# Nanobody substitutions against a bacterial DUF4440 protein

The target is a bacterial DUF4440 domain-containing protein.

Target sequence: MTELSDSALPADLDRVLRDYERAWRAGDAKAIASLFTEDGVLLQNHRPPIRGRPAIQAVYEGQPGSPLRLRALAYAGGDTVGYIVGGYRYGDAPHDIGKFTITLQRAPGKHWLISSDMDSMNAPPKPRPAPDTPAPTKTPPGSH

Starting nanobody, numbered sequentially along its chain: EVQLVESGGGLVQAGGSLRLSCVASGITVEDAFLAWYRQPPGNERDWVATIYGDITSYADSVKGRFTVSRDNAKNTLYLQMNSLEPEDTATYYCWDREDNIWGQGTLVTVSS

A model of the two together, with the target as the first chain:
């Protein structure tokens, strides 16, 4: 399937993604956690939710830096609440390997902070199965 | 439990080649996001390459010289290193992103 097209972000929203990339590239767990609100929530693929900057920082301590690239697919922003939907990849990878949604909060006219950050990896690309695989037919087990 | 075990390091002359292996257990390499990192003596670990499905990516310093691949039947990740330079001297690690698990590393020394 074709990847969704990029959305151009307003500068204040774009700064959030660029700051995230910079902190991630540096392997700077404190900088990553500082992008969140004090009570922010991290919702990593396959992990229970984590709340608060100290817990978020602990998740990233010792993780090596890498050249994360974030691109936006959709966004909205009001005075105090917003969101970005996007995809991510590393280095020169030709396609995104995952997607994310971040929700954002700010005092009016202030910098955006991340209130929640959820990511999910795409399934690894594999050859499409041959069309002779029948769709499963299901009879509900023991229902009725 | 996830375990990663690297092997294949050694001493090689500049311009030479080595292939590193990372044997995995507790995960299926076909489905995993795996990476190679390297740690030069006295320095931090630097990203080298990633593989996820058929998507690969490389650091600029190794692109065109290094190739990451896997053998699903052997549950093994490989790093083929060609045209080695003294600056490639490092301990090489494989990394499983989802579990944040490292192997023990394998030392590569490239002599001039």
């Amino acid at each position: 399937m074709t990847e969704l097209s990029d959305s151009a972000l307003p500068a204040d929203l774009d700064r959030v993604l660029r700051d995230y990339e910079r902190a991630w590239r540096a392997g700077d767990a404190k900088a990553i956690a500082s992008l969140f609100t004090e009570d922010g929530v991290l919702l990593q693929n396959h992990r229970p939710p984590i709340r608060g900057r100290p817990a978020i920082q602990a998740v990233y301590e010792g993780q090596p830096g890498s050249p994360l690239r974030l691109r936006a697919l959709a966004y909205a922003g009001g005075d105090t609440v917003g969101y970005i939907v996007g995809g991510y990849r590393y280095g020169d990878a030709p396609h995104d390997i995952g997607k994310f949604t971040i929700t954002l909060q700010r005092a009016p006219g202030k910098h955006w902070l991340i209130s929640s950050d959820m990511d999910s990896m795409n399934a690894p690309p594999k050859p499409r199965p041959a069309p002779d695989t029948p769709a499963p037919t299901k009879t509900p087990p023991g229902s009725h | 439990e996830v375990q990663l075990v690297e092997s294949g390091g050694g001493l090689v002359q500049a311009g030479g080649s080595l292939r590193l292996s990372c044997v995995a257990s507790g995960i299926t390499v076909e489905d995993a996001f795996l990476a190679w990192y390297r740690q030069p003596p006295g320095n931090e670990r630097d990203w080298v390459a990633t593989i996820y499905g058929d998507i690969t990516s490389y650091a600029d310093s190794v692109k065109g010289r290094f190739t990451v691949s896997r053998d699903n039947a052997k549950n093994t990740l490989y790093l083929q290193m060609n045209s080695l330079e003294p600056e490639d001297t490092a301990t090489y690690y494989c990394w499983d992103r989802e579990d944040n698990i490292w192997g023990q590393g394998t030392l590569v020394t490239v002599s001039s």

All structures and binding effects here are computed predictions, not experimental measurements.

## CDR2 and neighboring CDR1

The first mutant changes nanobody tyrosine 52 to arginine. This CDR2 tyrosine lies against target Ile97, Met121, Ala123 and Pro124 and hydrogen-bonds to the Asn122 backbone. Predicted binding is sharply reduced, so the starting nanobody remains the parent sequence. Arginine keeps only the Ile97 contact, and CDR2 leaves target Pro125. A flexible, charged chain probably substitutes poorly for a ring on this largely nonpolar patch.

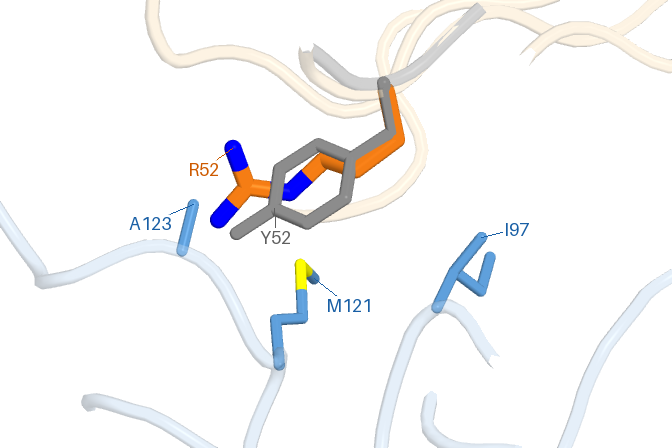
Tyrosine 52 (gray) to arginine (orange), with target Ile97, Met121 and Ala123 in blue. Dashes in these pictures mark polar contacts in a single prediction; the text follows the consensus of the predictions, so the two can differ.

In CDR1, aspartate 31 to valine replaces the salt-bridge partner of target Lys126. The mutant scores about level with the parent and is set aside. The pose shifts and valine only grazes target Pro125 and Lys126, suggesting that the bridge contributes little.

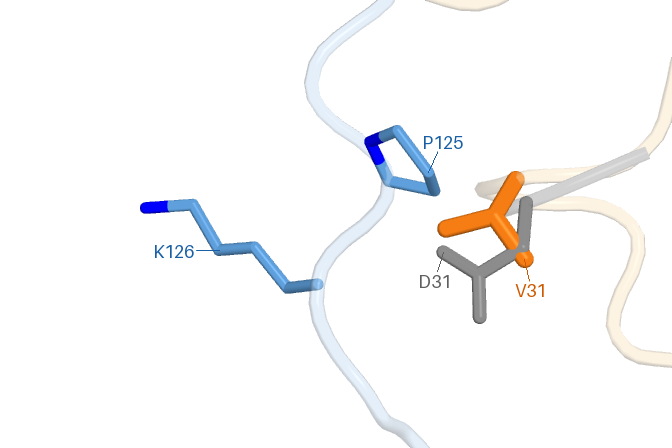
Aspartate 31 to valine, with target Pro125 and Lys126.

Serine 57 to methionine alters a CDR2 residue that hydrogen-bonds to the backbone of target Tyr90 and rests against Asp92 and Ala93. This scores far below the parent. Methionine touches Tyr90 and Ala93, but the serine's hydrogen bond disappears, as does the one from the nanobody's Tyr58 backbone to Asp92. The longer chain probably wedges the surfaces apart.

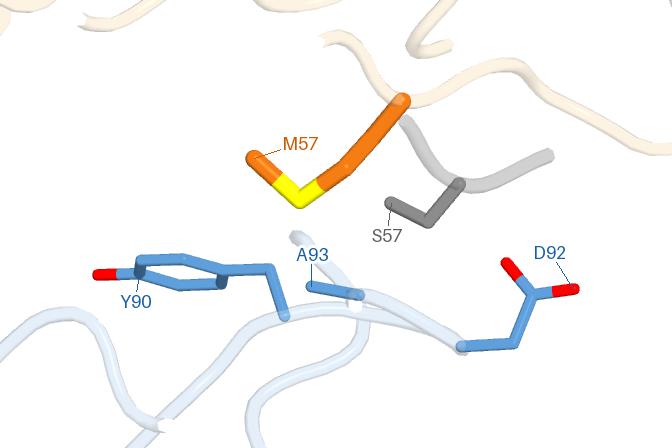
Serine 57 to methionine, with target Tyr90, Asp92 and Ala93.

Combining tyrosine 52 to phenylalanine with serine 57 to tyrosine changes the residues bonded to the target backbone at Asn122 and Tyr90. The pair is computed to be strongly unfavorable. No reliable pose emerges; crowding at 57 is plausible, but the two effects cannot be separated.

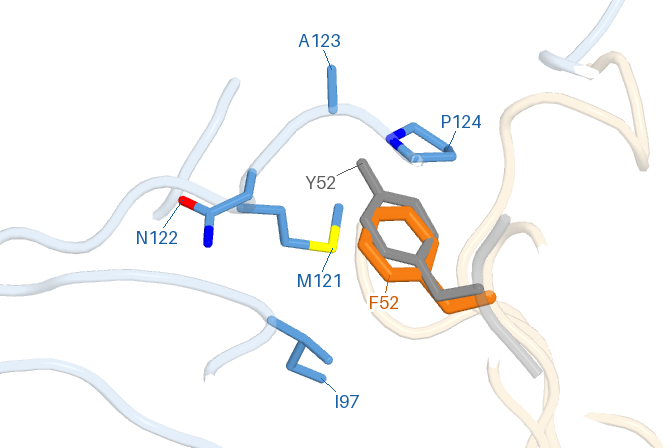
Tyrosine 52 to phenylalanine, with target Ile97, Met121 and Asn122.

Aspartate 54 to asparagine neutralizes a CDR2 side chain that leans on target Pro125. Predicted binding is essentially unchanged, and the parent stays. Asparagine finds no steady partner, so this contact looks dispensable.

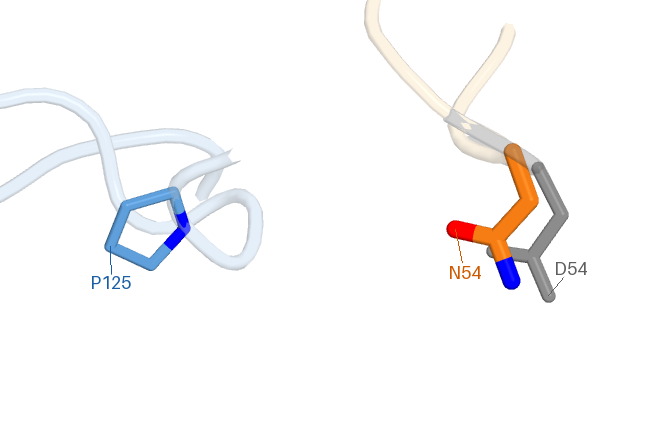
Aspartate 54 to asparagine, beside target Pro125.

## Around target Tyr90, Ile97 and Met121

Phenylalanine 33 to methionine replaces a CDR1 ring seated on target Tyr90, Ile97 and Met121. The mutant roughly ties with the parent and is not kept. Methionine holds Ile97 and Met121 but loses Tyr90. New contacts from nanobody Arg97 to target Tyr90, and from nanobody Glu98 to target Asn45 and Met121, may compensate.

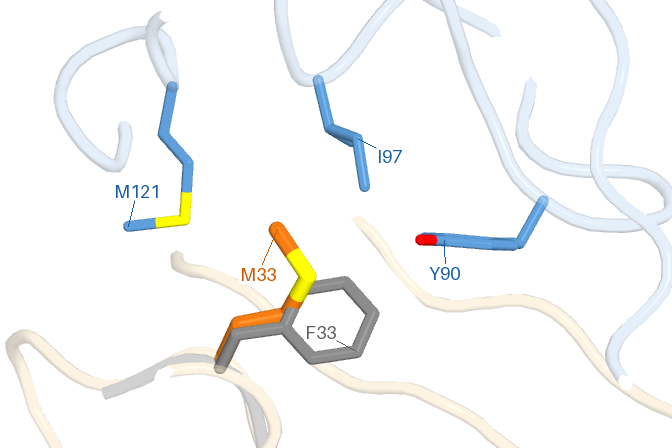
Phenylalanine 33 to methionine, with target Tyr90, Ile97 and Met121.

The next mutant pairs serine 57 to alanine with arginine 97 to asparagine in CDR3. Both original residues hydrogen-bond to target Tyr90. Predicted binding is about the same, leaving the parent in place. Those bonds vanish, along with nanobody Glu98's bond to target His46, yet alanine still fits against target Asp92 and Ala93. Small size may matter more at 57 than the hydroxyl.

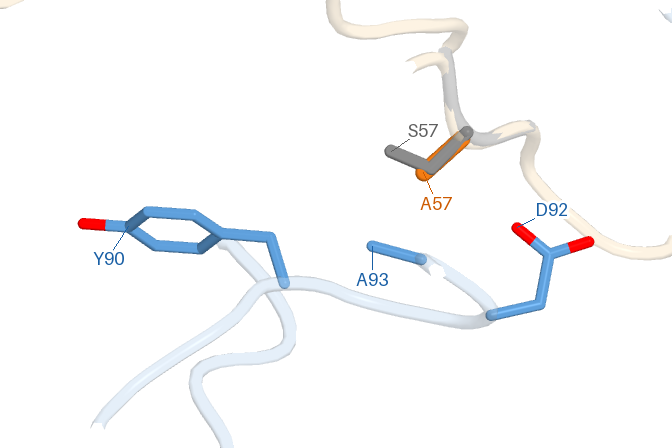
Serine 57 to alanine, with target Tyr90, Asp92 and Ala93.

Serine 57 to lysine, facing target Asp92, comes with tryptophan 95 to tyrosine, where CDR3 covers target Gln63 and Pro64. The mutant is far inferior by the score. Its pose is too uncertain to read and neither substitution is isolated, though the result fits a shortage of room at 57.

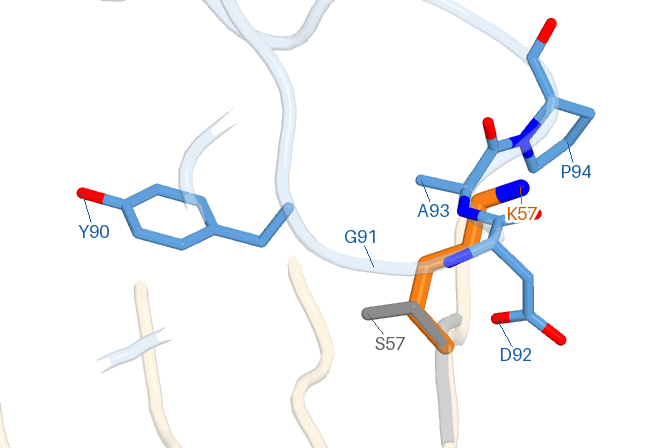
Serine 57 to lysine, overlaid on the parent's pose beside target Tyr90 through Pro94.

Phenylalanine 33 to leucine again replaces the ring on target Tyr90, Ile97 and Met121. Predicted binding is improved, and this becomes the parent sequence. Leucine retains those contacts, while nanobody Arg97 settles against Tyr90 and nanobody Glu98 against Met121. Methionine allowed similar gains, so leucine's advantage may be a compact, branched shape that admits CDR3 while still reaching Tyr90.

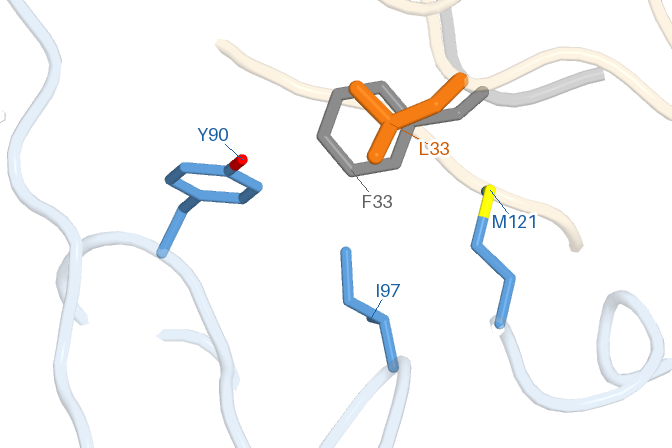
Phenylalanine 33 to leucine, with target Tyr90, Ile97 and Met121.

## The target loops facing CDR3 and CDR2

On the Leu33 parent, aspartate 99 to asparagine removes the CDR3 charge paired with target Arg47. The substitution is computed to be roughly neutral and is not retained. Asparagine merely brushes Arg47, and nanobody Glu98 leaves target Met121. The salt bridge may barely repay the cost of shedding water.

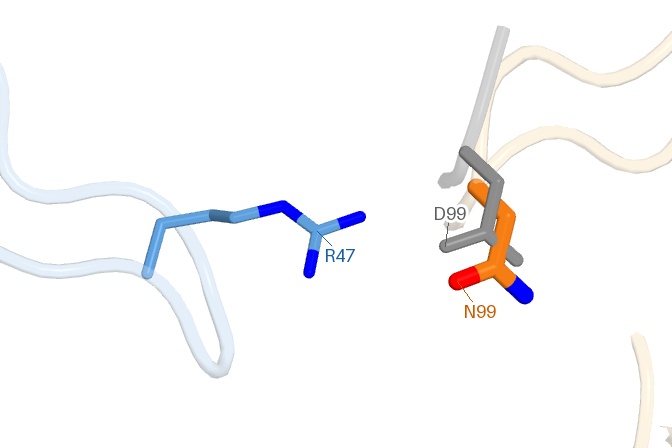
Aspartate 99 to asparagine, beside target Arg47.

Glycine 53 to tyrosine adds a side chain where CDR2 scarcely reaches target Pro124 and Pro125. The mutant scores above the parent and replaces it. The new ring takes over target Ala123 and Pro124 from nanobody Tyr52, while nanobody Asp54 leaves Pro125. Aromatic rings stack well on proline, which may explain the gain.

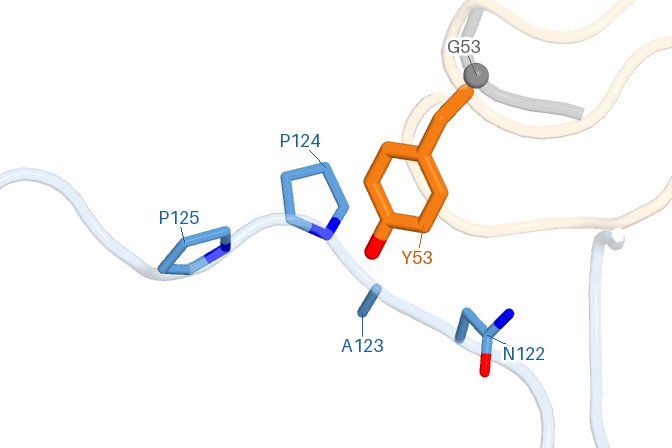
Glycine 53 to tyrosine, with target Asn122 through Pro125.

With Leu33 and Tyr53 in place, threonine 50 to valine swaps a hydroxyl for a methyl in a CDR2 residue that skims target Tyr90. Predicted binding hardly moves, and threonine stays. Valine meets Tyr90 more fully, but contacts around target Asp92 rearrange, with nanobody Ser57 gaining a hydrogen bond and Tyr58 losing its own. The changes may cancel.

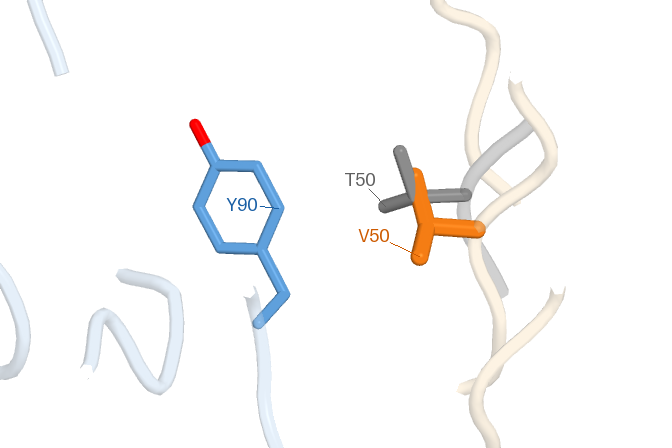
Threonine 50 to valine, beside target Tyr90.

Tryptophan 95 to leucine shrinks the CDR3 side chain lying over target Gln63 and Pro64. It scores close to the parent, which is retained. Leucine makes no lasting contact, and hydrogen bonds are lost from nanobody Arg97 to target Tyr90 and from nanobody Asn100 to the target's Glu61 backbone. The contacts do not explain why this costs so little.

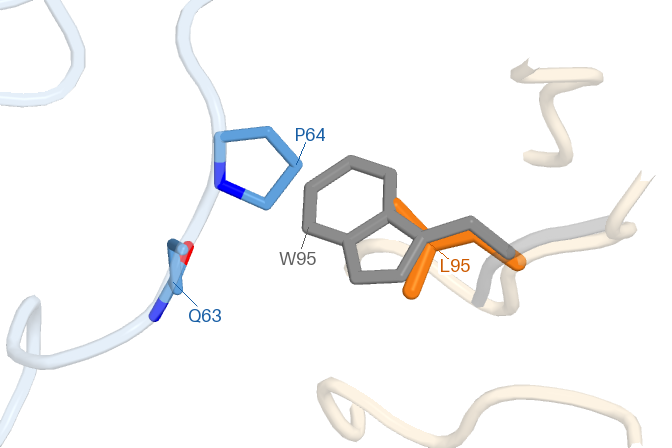
Tryptophan 95 to leucine, with target Gln63 and Pro64.

Serine 57 to methionine is now combined with aspartate 99 to asparagine, altering partners of the target's Tyr90 backbone and Arg47. Predicted binding is greatly reduced. Asn99 hydrogen-bonds to Arg47, but Met57 lacks the serine's bond, and nanobody Tyr58 again loses target Asp92. Given the earlier single substitutions, methionine is the likely cause.

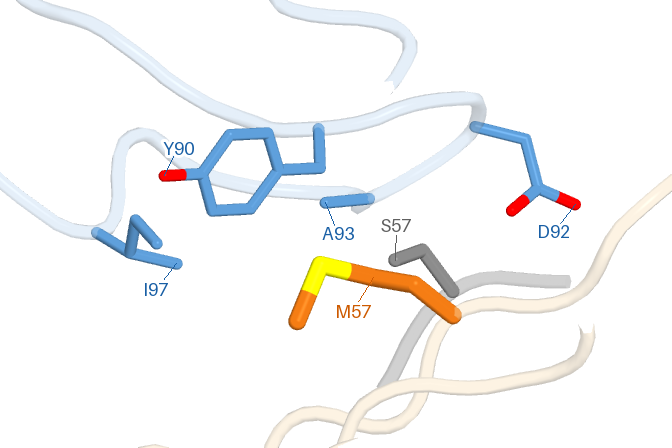
Serine 57 to methionine, with target Tyr90, Asp92, Ala93 and Ile97.

## The target's strands and their borders

Tyrosine 52 to leucine and isoleucine 55 to methionine both change CDR2 residues touching target Ile97; the tyrosine also contacts Met121 and bonds to the Asn122 backbone. The pair scores below the parent. Met55 preserves its Ile97 contact, whereas Leu52 reaches only Met121. Losing tyrosine's reach and hydrogen bond is a plausible cause, although neither substitution is tested alone.

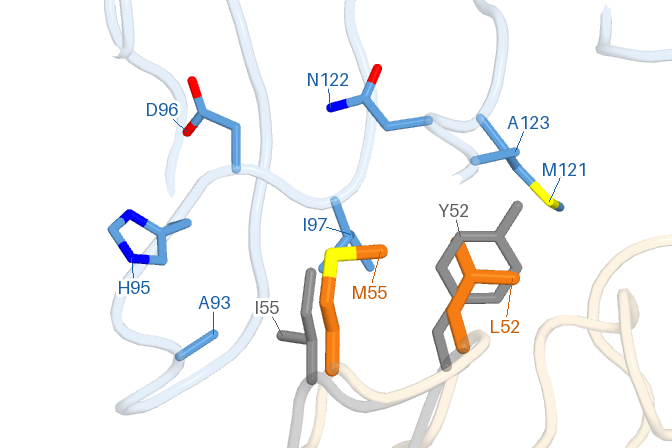
Tyrosine 52 to leucine and isoleucine 55 to methionine, with target Ile97, Met121 and Asn122.

Leucine 33 to tryptophan, over target Tyr90, Ile97 and Met121, is joined by serine 57 to tryptophan, beside target Asp92 and Ala93. The combination is computed to be highly unfavorable. The nanobody cannot be placed with confidence, and either large ring could be obstructing the fit.

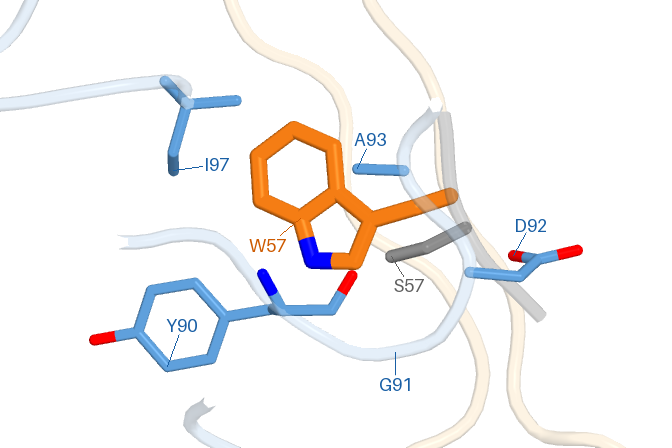
Serine 57 to tryptophan, with target Tyr90 through Ala93 and Ile97.

In CDR3, arginine 97 to phenylalanine and aspartate 99 to asparagine replace a hydrogen-bond partner of target Tyr90 and the salt-bridge partner of target Arg47. The mutant is superior by the score, and both substitutions are kept. Phe97 nestles against target Ser66 and Tyr90, Asn99 only grazes Arg47, and nanobody Asn100 loses its bond to target Glu61. Because Asn99 alone was neutral in an earlier parent, the new aromatic packing is the likelier source of the gain.

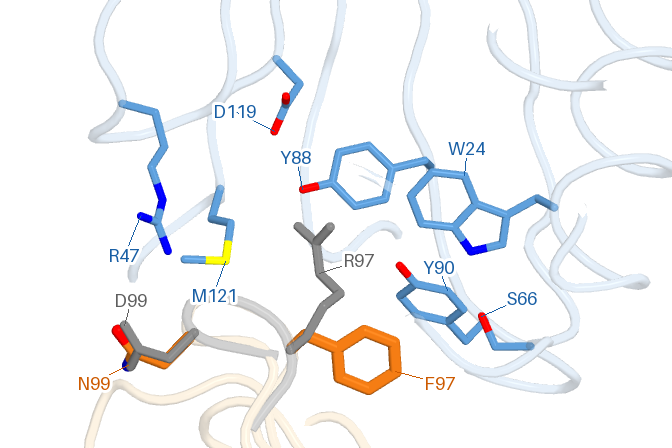
Arginine 97 to phenylalanine and aspartate 99 to asparagine, with target Arg47, Ser66 and Tyr90.

## The interface as a whole

The best design carries Leu33, Tyr53, Phe97 and Asn99. It scores far above the starting nanobody, and its interface is predicted with confidence.

Final sequence: EVQLVESGGGLVQAGGSLRLSCVASGITVEDALLAWYRQPPGNERDWVATIYYDITSYADSVKGRFTVSRDNAKNTLYLQMNSLEPEDTATYYCWDFENNIWGQGTLVTVSS

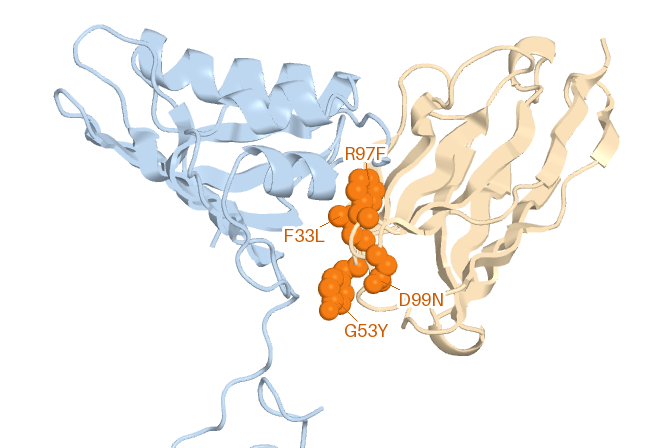
The final complex, with the target pale blue, the nanobody pale orange and its substituted side chains as orange spheres.

The predictions favor well-fitted nonpolar side chains on and around target Tyr90, Ile97 and Met121. In the nanobody, that means leucine at 33, probably phenylalanine at 97, and tyrosine at 52, which also bonds to the target's Asn122 backbone. Another tyrosine at 53 covers target Ala123 and Pro124. Position 57 appears to need a small residue, serine or possibly alanine, to keep CDR2 close to target Asp92.

The modelled interface also uses framework Tyr37, Trp47 and Trp102 along the target's Pro64 to Pro67 loop, nanobody Lys63 against target Asp92, and nanobody Glu98 against target Asn45 to Arg47, though none of these positions is varied. The salt bridges from nanobody positions 31 and 99 seem expendable, and the substitutions tried alone at 50, 54 and 95 matter little. The predictions chiefly disfavor adding bulk at 57 and giving up the tyrosine at 52.